The antibody Fv considered here covers a stretch of strands and loops on the bacterial endoribonuclease YoeB, where hydrophobic side chains lie beside lysines and a run of glutamates.

Target sequence: MGFRLVFSKQALKDARKLEQASLDRKAKKLLKILSENPFQNPPPYETLVGDLTGKYSRRINIHHRLVYKVLEEESTVIVFRMWTHYE

Starting design: VH: QVQLVQSGAEVKKPGSSVKVSCKASGYIFNAGPISWVRQAPGQGLEYLGYINPGFGDTNYNDKFKGRVTITADKSTSTAYMELSSLRSEDTAVYYCARTFVTPSGESKNVWGQGTMVTVSS VL: DVVMTQSPLSLPVTLGQPASISCRSSQSLQLLENLNLNYWFQQRPGQSPRRLIYKASNRDSGVPDRFSGSGSGTDFTLKISRVEAEDVGVYYCMQTVEPPRTFGQGTKLEIK

Predicted starting complex, target first:
């Protein structure tokens, strides 16, 4: 059982920034978790609210977060961001 | 060849509750949520909510908030939808449906046969 | 809630002729450039619904190739290239981009 990962254009840019900063190891581990079980806990995730309802966030480190949506019927995870923090 | 078989028709009085079952048979490789949809006589389709038994998450249409409960029993491959505080407007055929993905990556969508629930005094 | 508006609601068609059903959503169903969470269902008289199209343009297995889906953003179309007698029924569009999932009103296709 597994989920296909689909990346937004911005998420691909974020991934390159993390790689350039040598901060991509935890992001790669989290992406592997998402592809296998996007609801796995631990590690913990946050359910986002408001305009981001239906999306989740996982901490890459104290500065960076992975923001994604799970399309369970399509066995797909959409990765929107992997940047330094929400802002 | 996945099939969803629902429990039989029910006649209920206003104010009571109904619980409809949906039993899955056949092999499911990468199962998605089990959804519940209803259709009043001569009307369109209306979404109630879902449960994903693999992950334990549920989602409900707020129109029915507080009246709909969706559960699953993995040991019997059966999902249940319970609607409480029944009104005559709840008279409808209730369907379960499930989406899953085959090993080749194909998306499949199957529906139960429907369960008529009649609410009358 | 996302409102799904179908047109027409009644569609009489001569056998062998094309049919087209429009669906408009009150907000975009597009998550990515080529990802739109629009779905089409067929309900034949006395039967359960059957999915025809998923993610706007993907035909379910076993659905004849005379059925096709297209569109993006807020406007989606289901086309039947040559209507057959077995195509009689009601057709529904649906969205899954924003909870709760919502259906259009339905389009009743009849042979005239």
């Amino acid at each position: 059982m597994g989920f296909r990962l689909v990346f937004s254009k911005q998420a691909l840019k974020d991934a390159r920034k993390l790689e350039q900063a040598s901060l991509d190891r935890k992001a790669k581990k989290l992406l592997k978790i998402l592809s296998e079980n996007p609801f796995q806990n631990p590690p913990p995730y946050e359910t986002l609210v408001g305009d981001l309802t239906g999306k989740y966030s996982r901490r890459i480190n104290i500065h960076h977060r992975l923001v994604y949506k799970v399309l369970e019927e399509e066995s797909t995870v959409i990765v929107f961001r992997m940047w330094t923090h929400y802002e | 060849q996945v099939q969803l078989v629902q429990s039989g028709a029910e006649v209920k009085k206003p104010g009571s509750s109904v619980k409809v079952s949906c039993k899955a048979s056949g092999y499911i490789f990468n199962a998605g949520p089990i959804s519940w949809v209803r259709q009043a006589p001569g009307q369109g389709l209306e979404y109630l909510g879902y449960i994903n038994p693999g992950f334990g998450d549920t989602n409900y249409n707020d129109k029915f908030k507080g009246r709909v409960t969706i559960t699953a029993d993995k040991s019997t491959s059966t999902a249940y939808m319970e609607l409480s505080s029944l009104r005559s407007e709840d008279t409808a055929v209730y369907y379960c449906a499930r989406t899953f993905v085959t090993p080749s990556g194909e998306s499949k969508n199957v529906w139960g046969q429907g369960t008529m629930v009649t609410v009358s005094s | 809630d996302v409102v799904m508006t179908q047109s027409p609601l009644s569609l009489p068609v001569t056998l062998g002729q094309p049919a087209s059903i429009s669906c408009r959503s009150s907000q975009s169903l597009q998550l990515l450039e080529n990802l739109n969470l629009n779905y089409w269902f067929q309900q034949r008289p006395g039967q359960s619904p059957r999915r025809l199209i998923y993610k706007a343009s993907n035909r379910d297995s076993g659905v004849p190739d005379r059925f096709s889906g297209s569109g993006s953003g807020t406007d989606f179309t289901l086309k039947i290239s040559r209507v057959e007698a077995e195509d009689v029924g009601v057709y529904y569009c649906m969205q899954t981009v924003e909870p709760p999932r919502t259906f259009g009103q339905g389009t009743k296709l009849e042979i005239k």

All structures and binding outcomes here are computer predictions, not measurements. Binder residues are marked VH or VL, unmarked residues belong to the target, and numbering is sequential along each chain.

What happens with VL L32Q, which replaces a CDR-L1 leucine resting against S8 and I78?

Result: The predicted effect is negative, and the starting design remains the current lead. The glutamine cannot be placed reliably, so its contacts are unknown, but a polar amide may be a poor partner for I78.

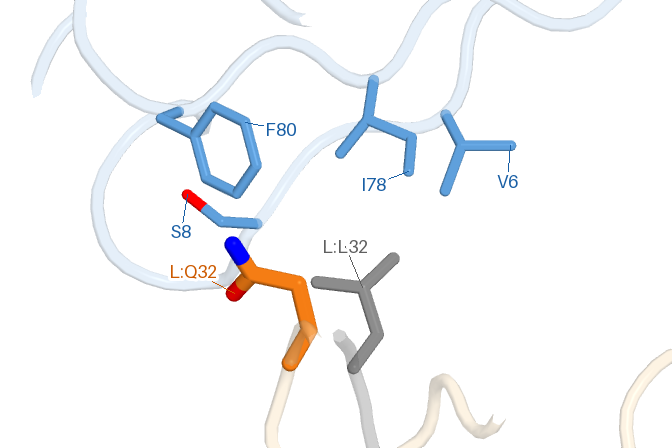
VL L32Q near V6, S8, I78 and F80, with the old side chain gray, the new one orange and target residues blue. Only one of the repeated predictions is pictured each time, with dashes for its possible hydrogen bonds; the text goes by what most predictions agree on, which may be fewer bonds.

How do VH P33V and VL T96L fare together, when the CDR-H1 proline touches E72 and E73 and the CDR-L3 threonine has no consistent partner?

Result: This candidate ranks higher and becomes the current lead. The valine keeps the proline's contacts, while the leucine reaches E73 and E74. Filling space beside the glutamate loop may explain the gain, though neither edit can be credited alone.

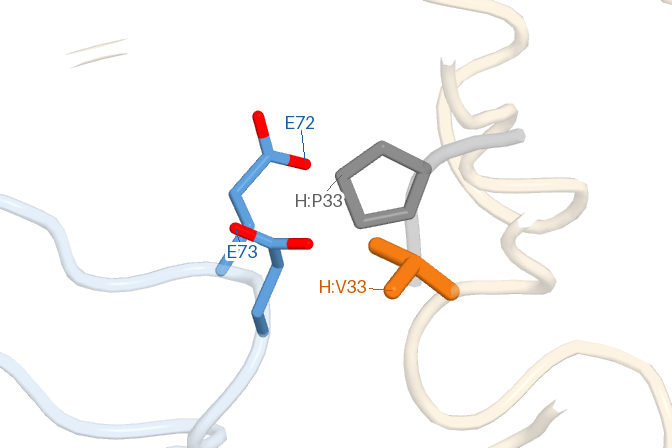
VH P33V beside target E72 and E73.

VH F55 in CDR-H2 lies across M1, F3, N37, P38 and F39. What does VH F55I do?

Result: The edit is predicted to be harmless, but is not kept. Isoleucine gives up M1 and P38 while holding F3, N37 and F39, suggesting that this patch does not require an aromatic ring.

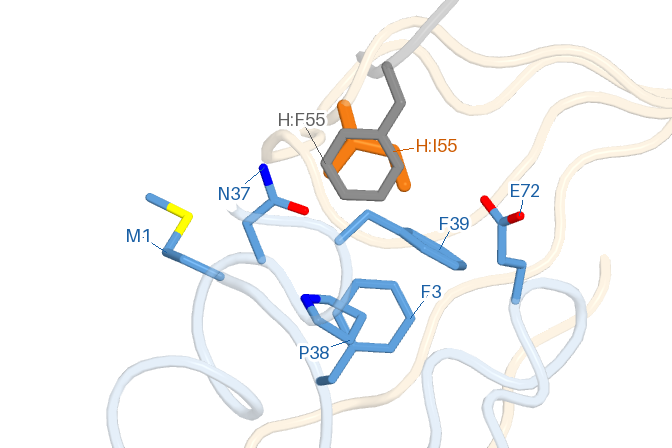
VH F55I among target M1, F3, N37, P38 and F39.

In CDR-H3, VH G105 only grazes R4. What follows from VH G105E?

Result: The ranking hardly moves, so the glycine stays. The glutamate forms a salt bridge with R4, whose benefit may be offset by the cost of shedding water and ordering the side chains.

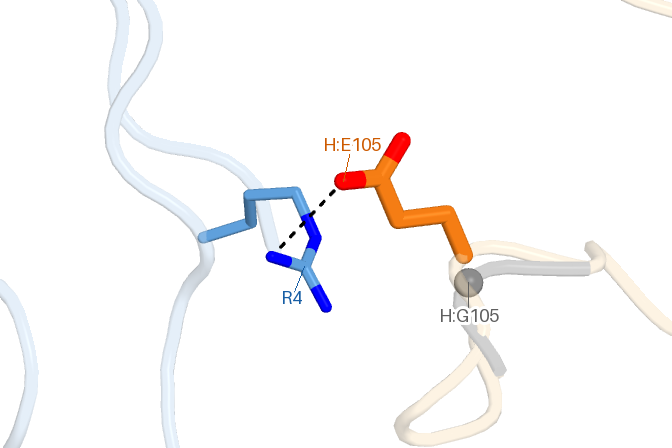
VH G105E next to target R4.

What is expected of VL K55N, at a CDR-L2 lysine that leans on E74?

Result: The candidate ranks about level with the current lead and is set aside. The asparagine just brushes R4, VL Y39 loses its hydrogen bond to E74, and VL E33 gains contact with K9. These shifts may roughly cancel.

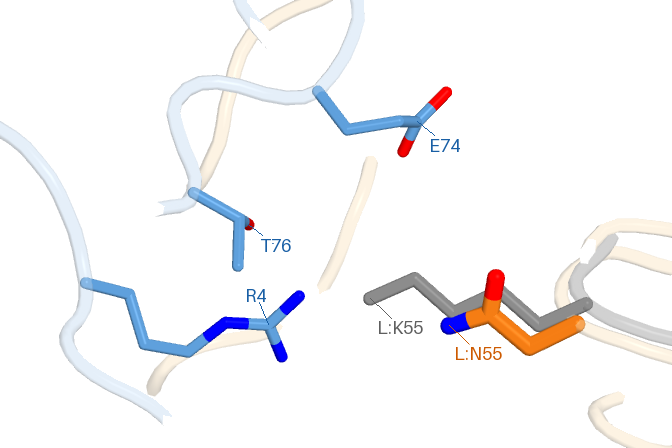
VL K55N with target R4, E74 and T76.

VH N52 in CDR-H2 hydrogen-bonds to E72. How does VH N52K compare?

Result: It is expected to be a weaker binder and is dropped. Lysine makes a salt bridge with E72, but VH F55 loses P38 and F39. The longer side chain may pair its charge at the expense of neighbouring packing.

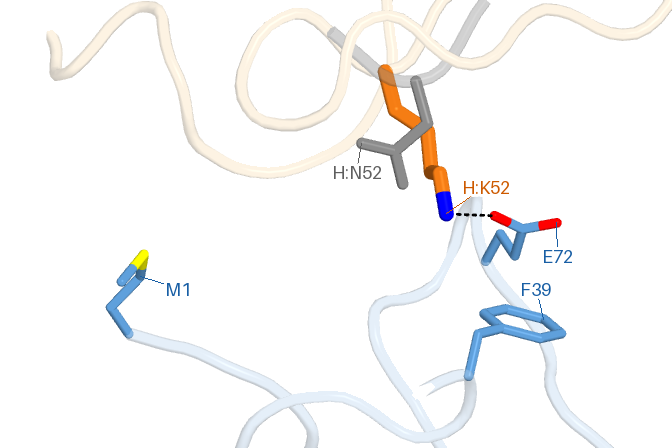
VH N52K near target M1, F39 and E72.

VH F55 covers the patch around F3 and F39, while VL E33 in CDR-L1 has a salt bridge with K9. What if VH F55W and VL E33G are combined?

Result: The pair is predicted to be harmful, and neither edit is kept. Tryptophan holds most of the patch but misses F39, and glycine gives up K9. VL L31 also loses L71, and VL L96 loses E74. The missing salt bridge, the bulkier ring or both could be responsible.

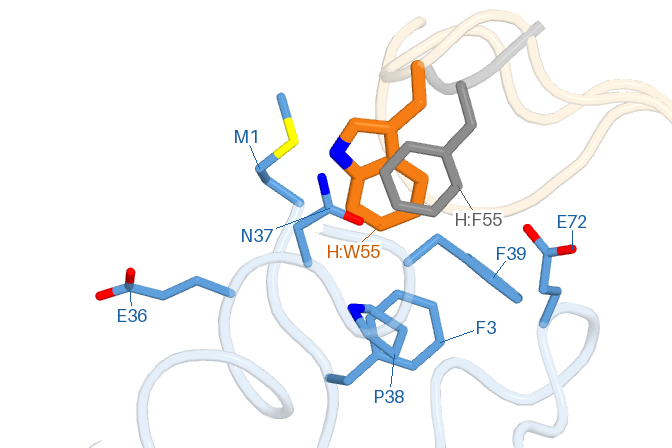
VH F55W among target M1, F3, N37, P38 and F39.

Where does a candidate with VH G54L and VL L37V rank, given that the CDR-H2 glycine skims M1 and the CDR-L1 leucine sits against L71?

Result: It ranks about the same, leaving the current lead in place. The new leucine contacts M1 as VH F55 lets go of it, and the shorter valine scarcely reaches L71. The edits may each be neutral or may offset one another.

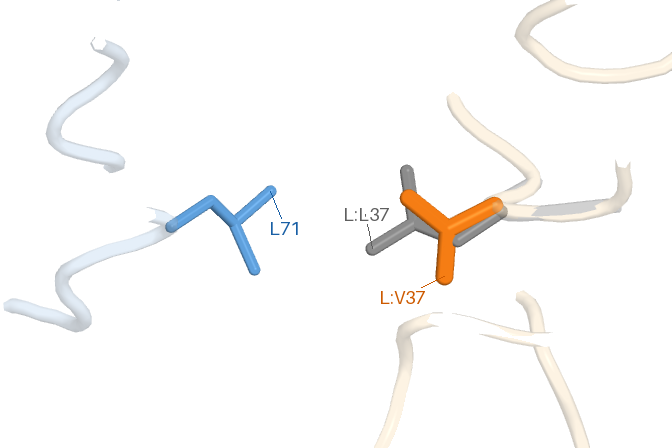
VL L37V beside target L71.

VL L96 lies against E73 and E74. What is the effect of VL L96W?

Result: The candidate ranks lower, so leucine stays. Tryptophan retains only E73, and despite a new salt bridge from VL K55 to E74, VH Y50 loses E73, VH F55 loses P38 and VL L31 loses L71. The ring is probably too large to fit without shifting the interface.

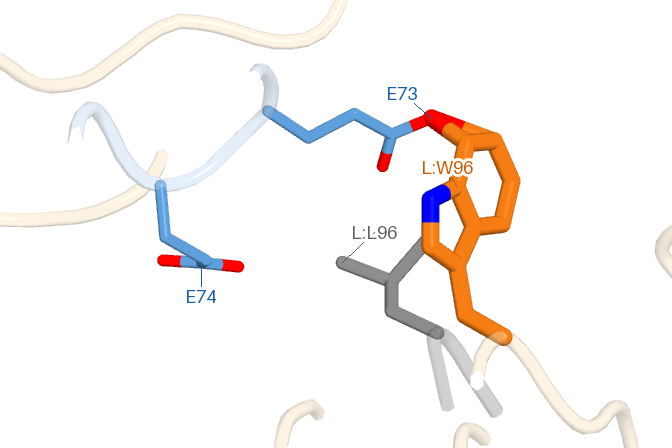
VL L96W with target E73 and E74.

What comes of VH G54A, which adds a methyl group to the glycine at the edge of M1?

Result: The predicted effect is neutral, and the edit is not adopted. Alanine finds no lasting contact, and M1 passes from VH F55 to VH A31. As with leucine here, contact with M1 seems to matter little.

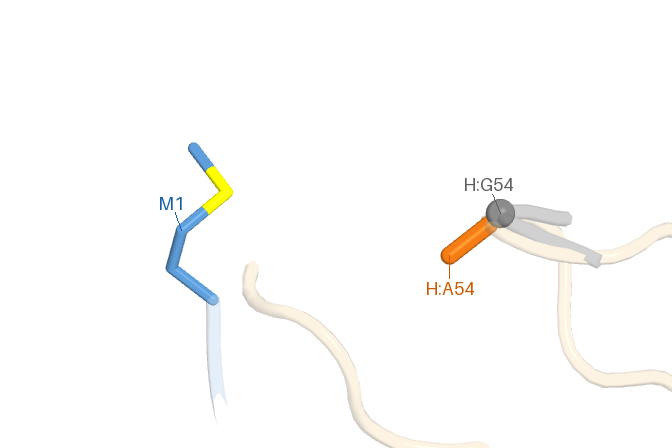
VH G54A near target M1.

VH D57 in CDR-H2 sits near E72, which is also negatively charged. How does VH D57R fare?

Result: This candidate is expected to be a stronger binder and takes over as the current lead. Arginine forms a salt bridge with E72 and lies along F39, although VH F55 loses M1 and P38. Turning repulsion into attraction is the likely benefit.

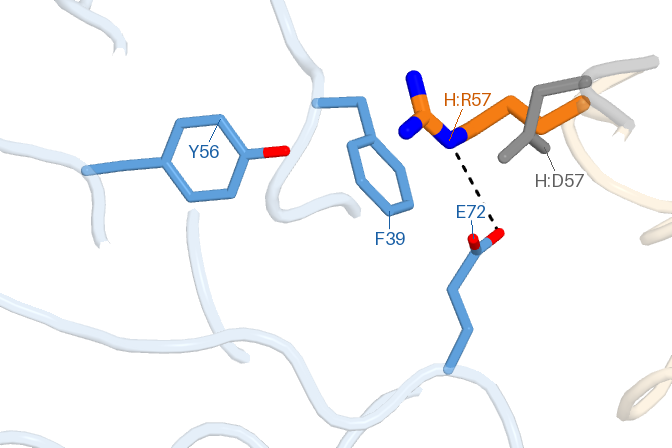
VH D57R with target F39, Y56 and E72.

VL Y39 in CDR-L1 rests against E74 and hydrogen-bonds to it. What does VL Y39K change?

Result: The predicted effect is negative, and tyrosine is retained. Lysine makes a salt bridge with E74, but VL R51 loses its own and VL K55 loses contact with that glutamate. The added charge may merely displace an existing partner while sacrificing the ring's fit.

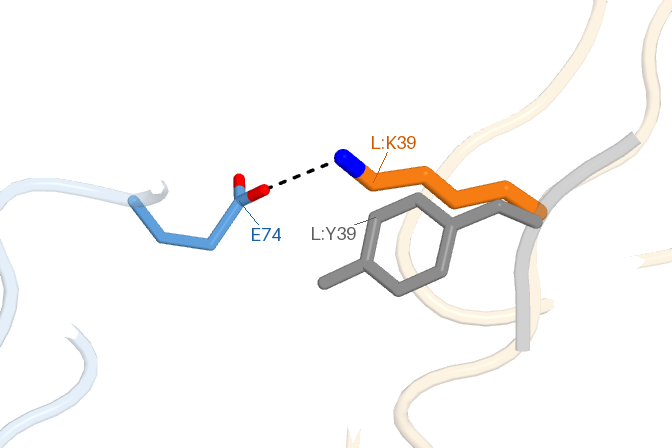
VL Y39K next to target E74.

VH F55 now touches F3, N37 and F39, and VH G105 still grazes R4. What happens with VH F55I plus VH G105Y?

Result: Together they are predicted to be harmless, but are not carried forward. Isoleucine keeps the same partners and tyrosine settles against R4. Elsewhere VL E98 gains a salt bridge with K69, while VL R51 loses its bridge to E74. Again, reaching R4 appears to offer little.

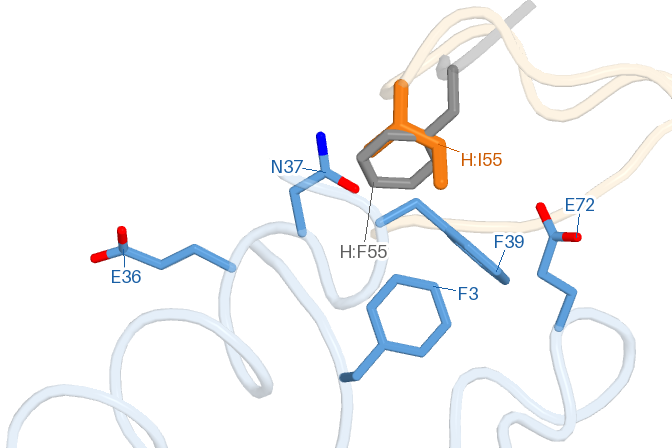
VH F55I beside target F3, N37 and F39.

VL P99 in CDR-L3 has no regular contact with the target. What is expected of VL P99F?

Result: The edit is predicted to be helpful and joins the current lead. Phenylalanine makes only glancing contact with E73. VH Y47 gains a hydrogen bond to E73 and VH I28 reaches M1, while other contacts with E74, S75 and I78 disappear. These exchanges do not clearly explain the gain.

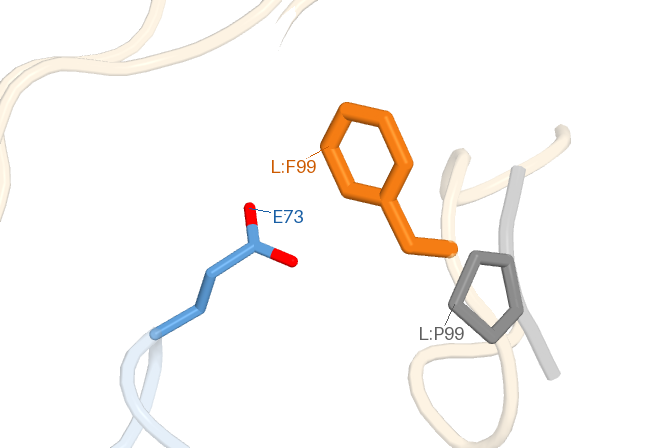
VL P99F near target E73.

VH R57 pairs with E72 and touches F39, and VL L35 in CDR-L1 meets I78. How do VH R57F and VL L35F fare together?

Result: The candidate ranks far lower and is discarded. VL F35 spreads over V6, L71 and I78, while VH F57 keeps F39 but loses E72, against which VH N52 also stops packing. The lost salt bridge is a plausible cause, though crowding by VL F35 cannot be excluded.

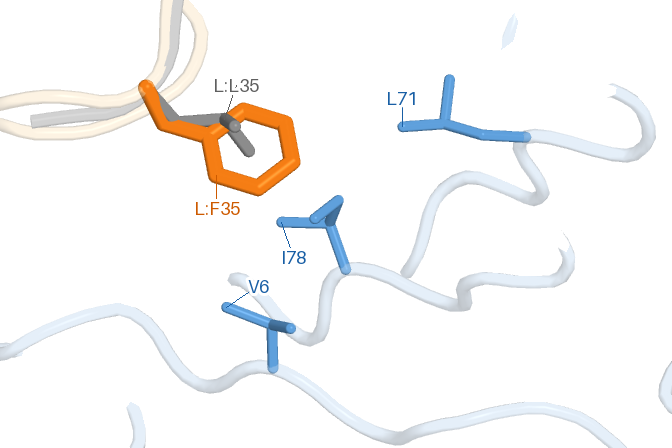
VL L35F among target V6, L71 and I78.

What about VH R57N alone, which puts a short amide in place of the arginine spanning F39 and E72?

Result: A weaker binder is expected, so arginine stays. Asparagine hydrogen-bonds to E72 but lacks the salt bridge and the F39 contact, and VH I28 loses M1. Charge and reach both seem useful here.

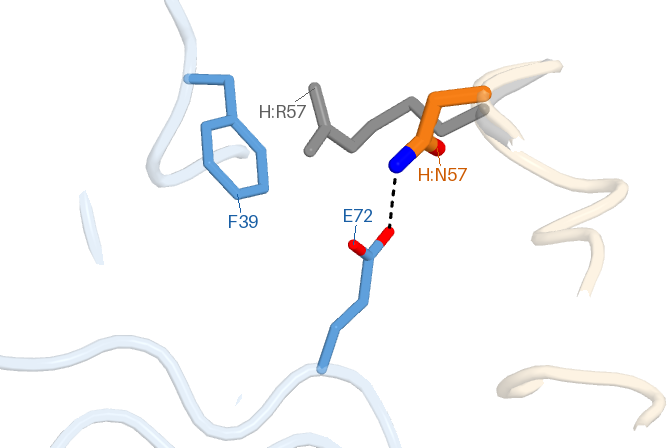
VH R57N with target F39 and E72.

The best design overall carries VH P33V, VH D57R, VL T96L and VL P99F. It ranks far higher than the start, and its interface is predicted with confidence.

Final design: VH: QVQLVQSGAEVKKPGSSVKVSCKASGYIFNAGVISWVRQAPGQGLEYLGYINPGFGRTNYNDKFKGRVTITADKSTSTAYMELSSLRSEDTAVYYCARTFVTPSGESKNVWGQGTMVTVSS VL: DVVMTQSPLSLPVTLGQPASISCRSSQSLQLLENLNLNYWFQQRPGQSPRRLIYKASNRDSGVPDRFSGSGSGTDFTLKISRVEAEDVGVYYCMQLVEFPRTFGQGTKLEIK

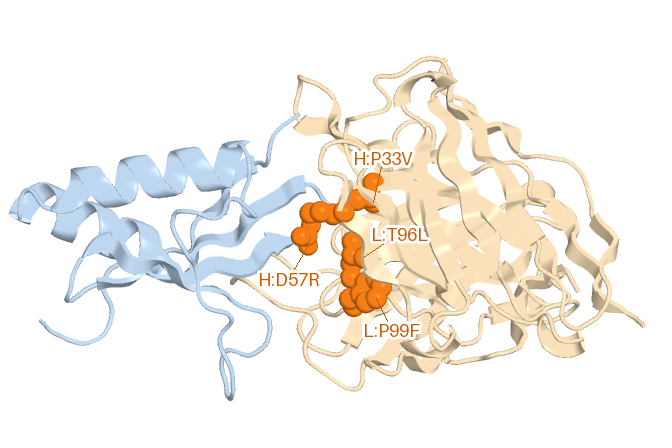
The final complex, with the target pale blue, the binder pale orange and side chains that differ from the start as orange spheres.

The predictions favor a binder that surrounds the E72 to E74 loop. E72 suits a long, positive side chain at VH 57, supported by hydrogen bonds from VH Y50 and VH N52. E73 meets VL R101 and VH Y47, and E74 meets VL Y39. Moderately sized hydrophobic residues at VH 33 and VL 96 are favored as a pair, and phenylalanine at VL 99 for less clear reasons.

Along the strands, the favored design keeps leucines at VL 31, 32, 35 and 37 over L71, I78 and F80, with VL E33 paired to K9. VH 55 accepts phenylalanine or isoleucine, and extra contact with M1 or R4 from VH 54 or VH 105 brings no evident gain. The predictions argue against glutamine at VL 32, tryptophan at VL 96, removing the positive charge at VH 57, and lysine at VH 52 or VL 39, where a new salt bridge comes with the loss of neighbouring contacts.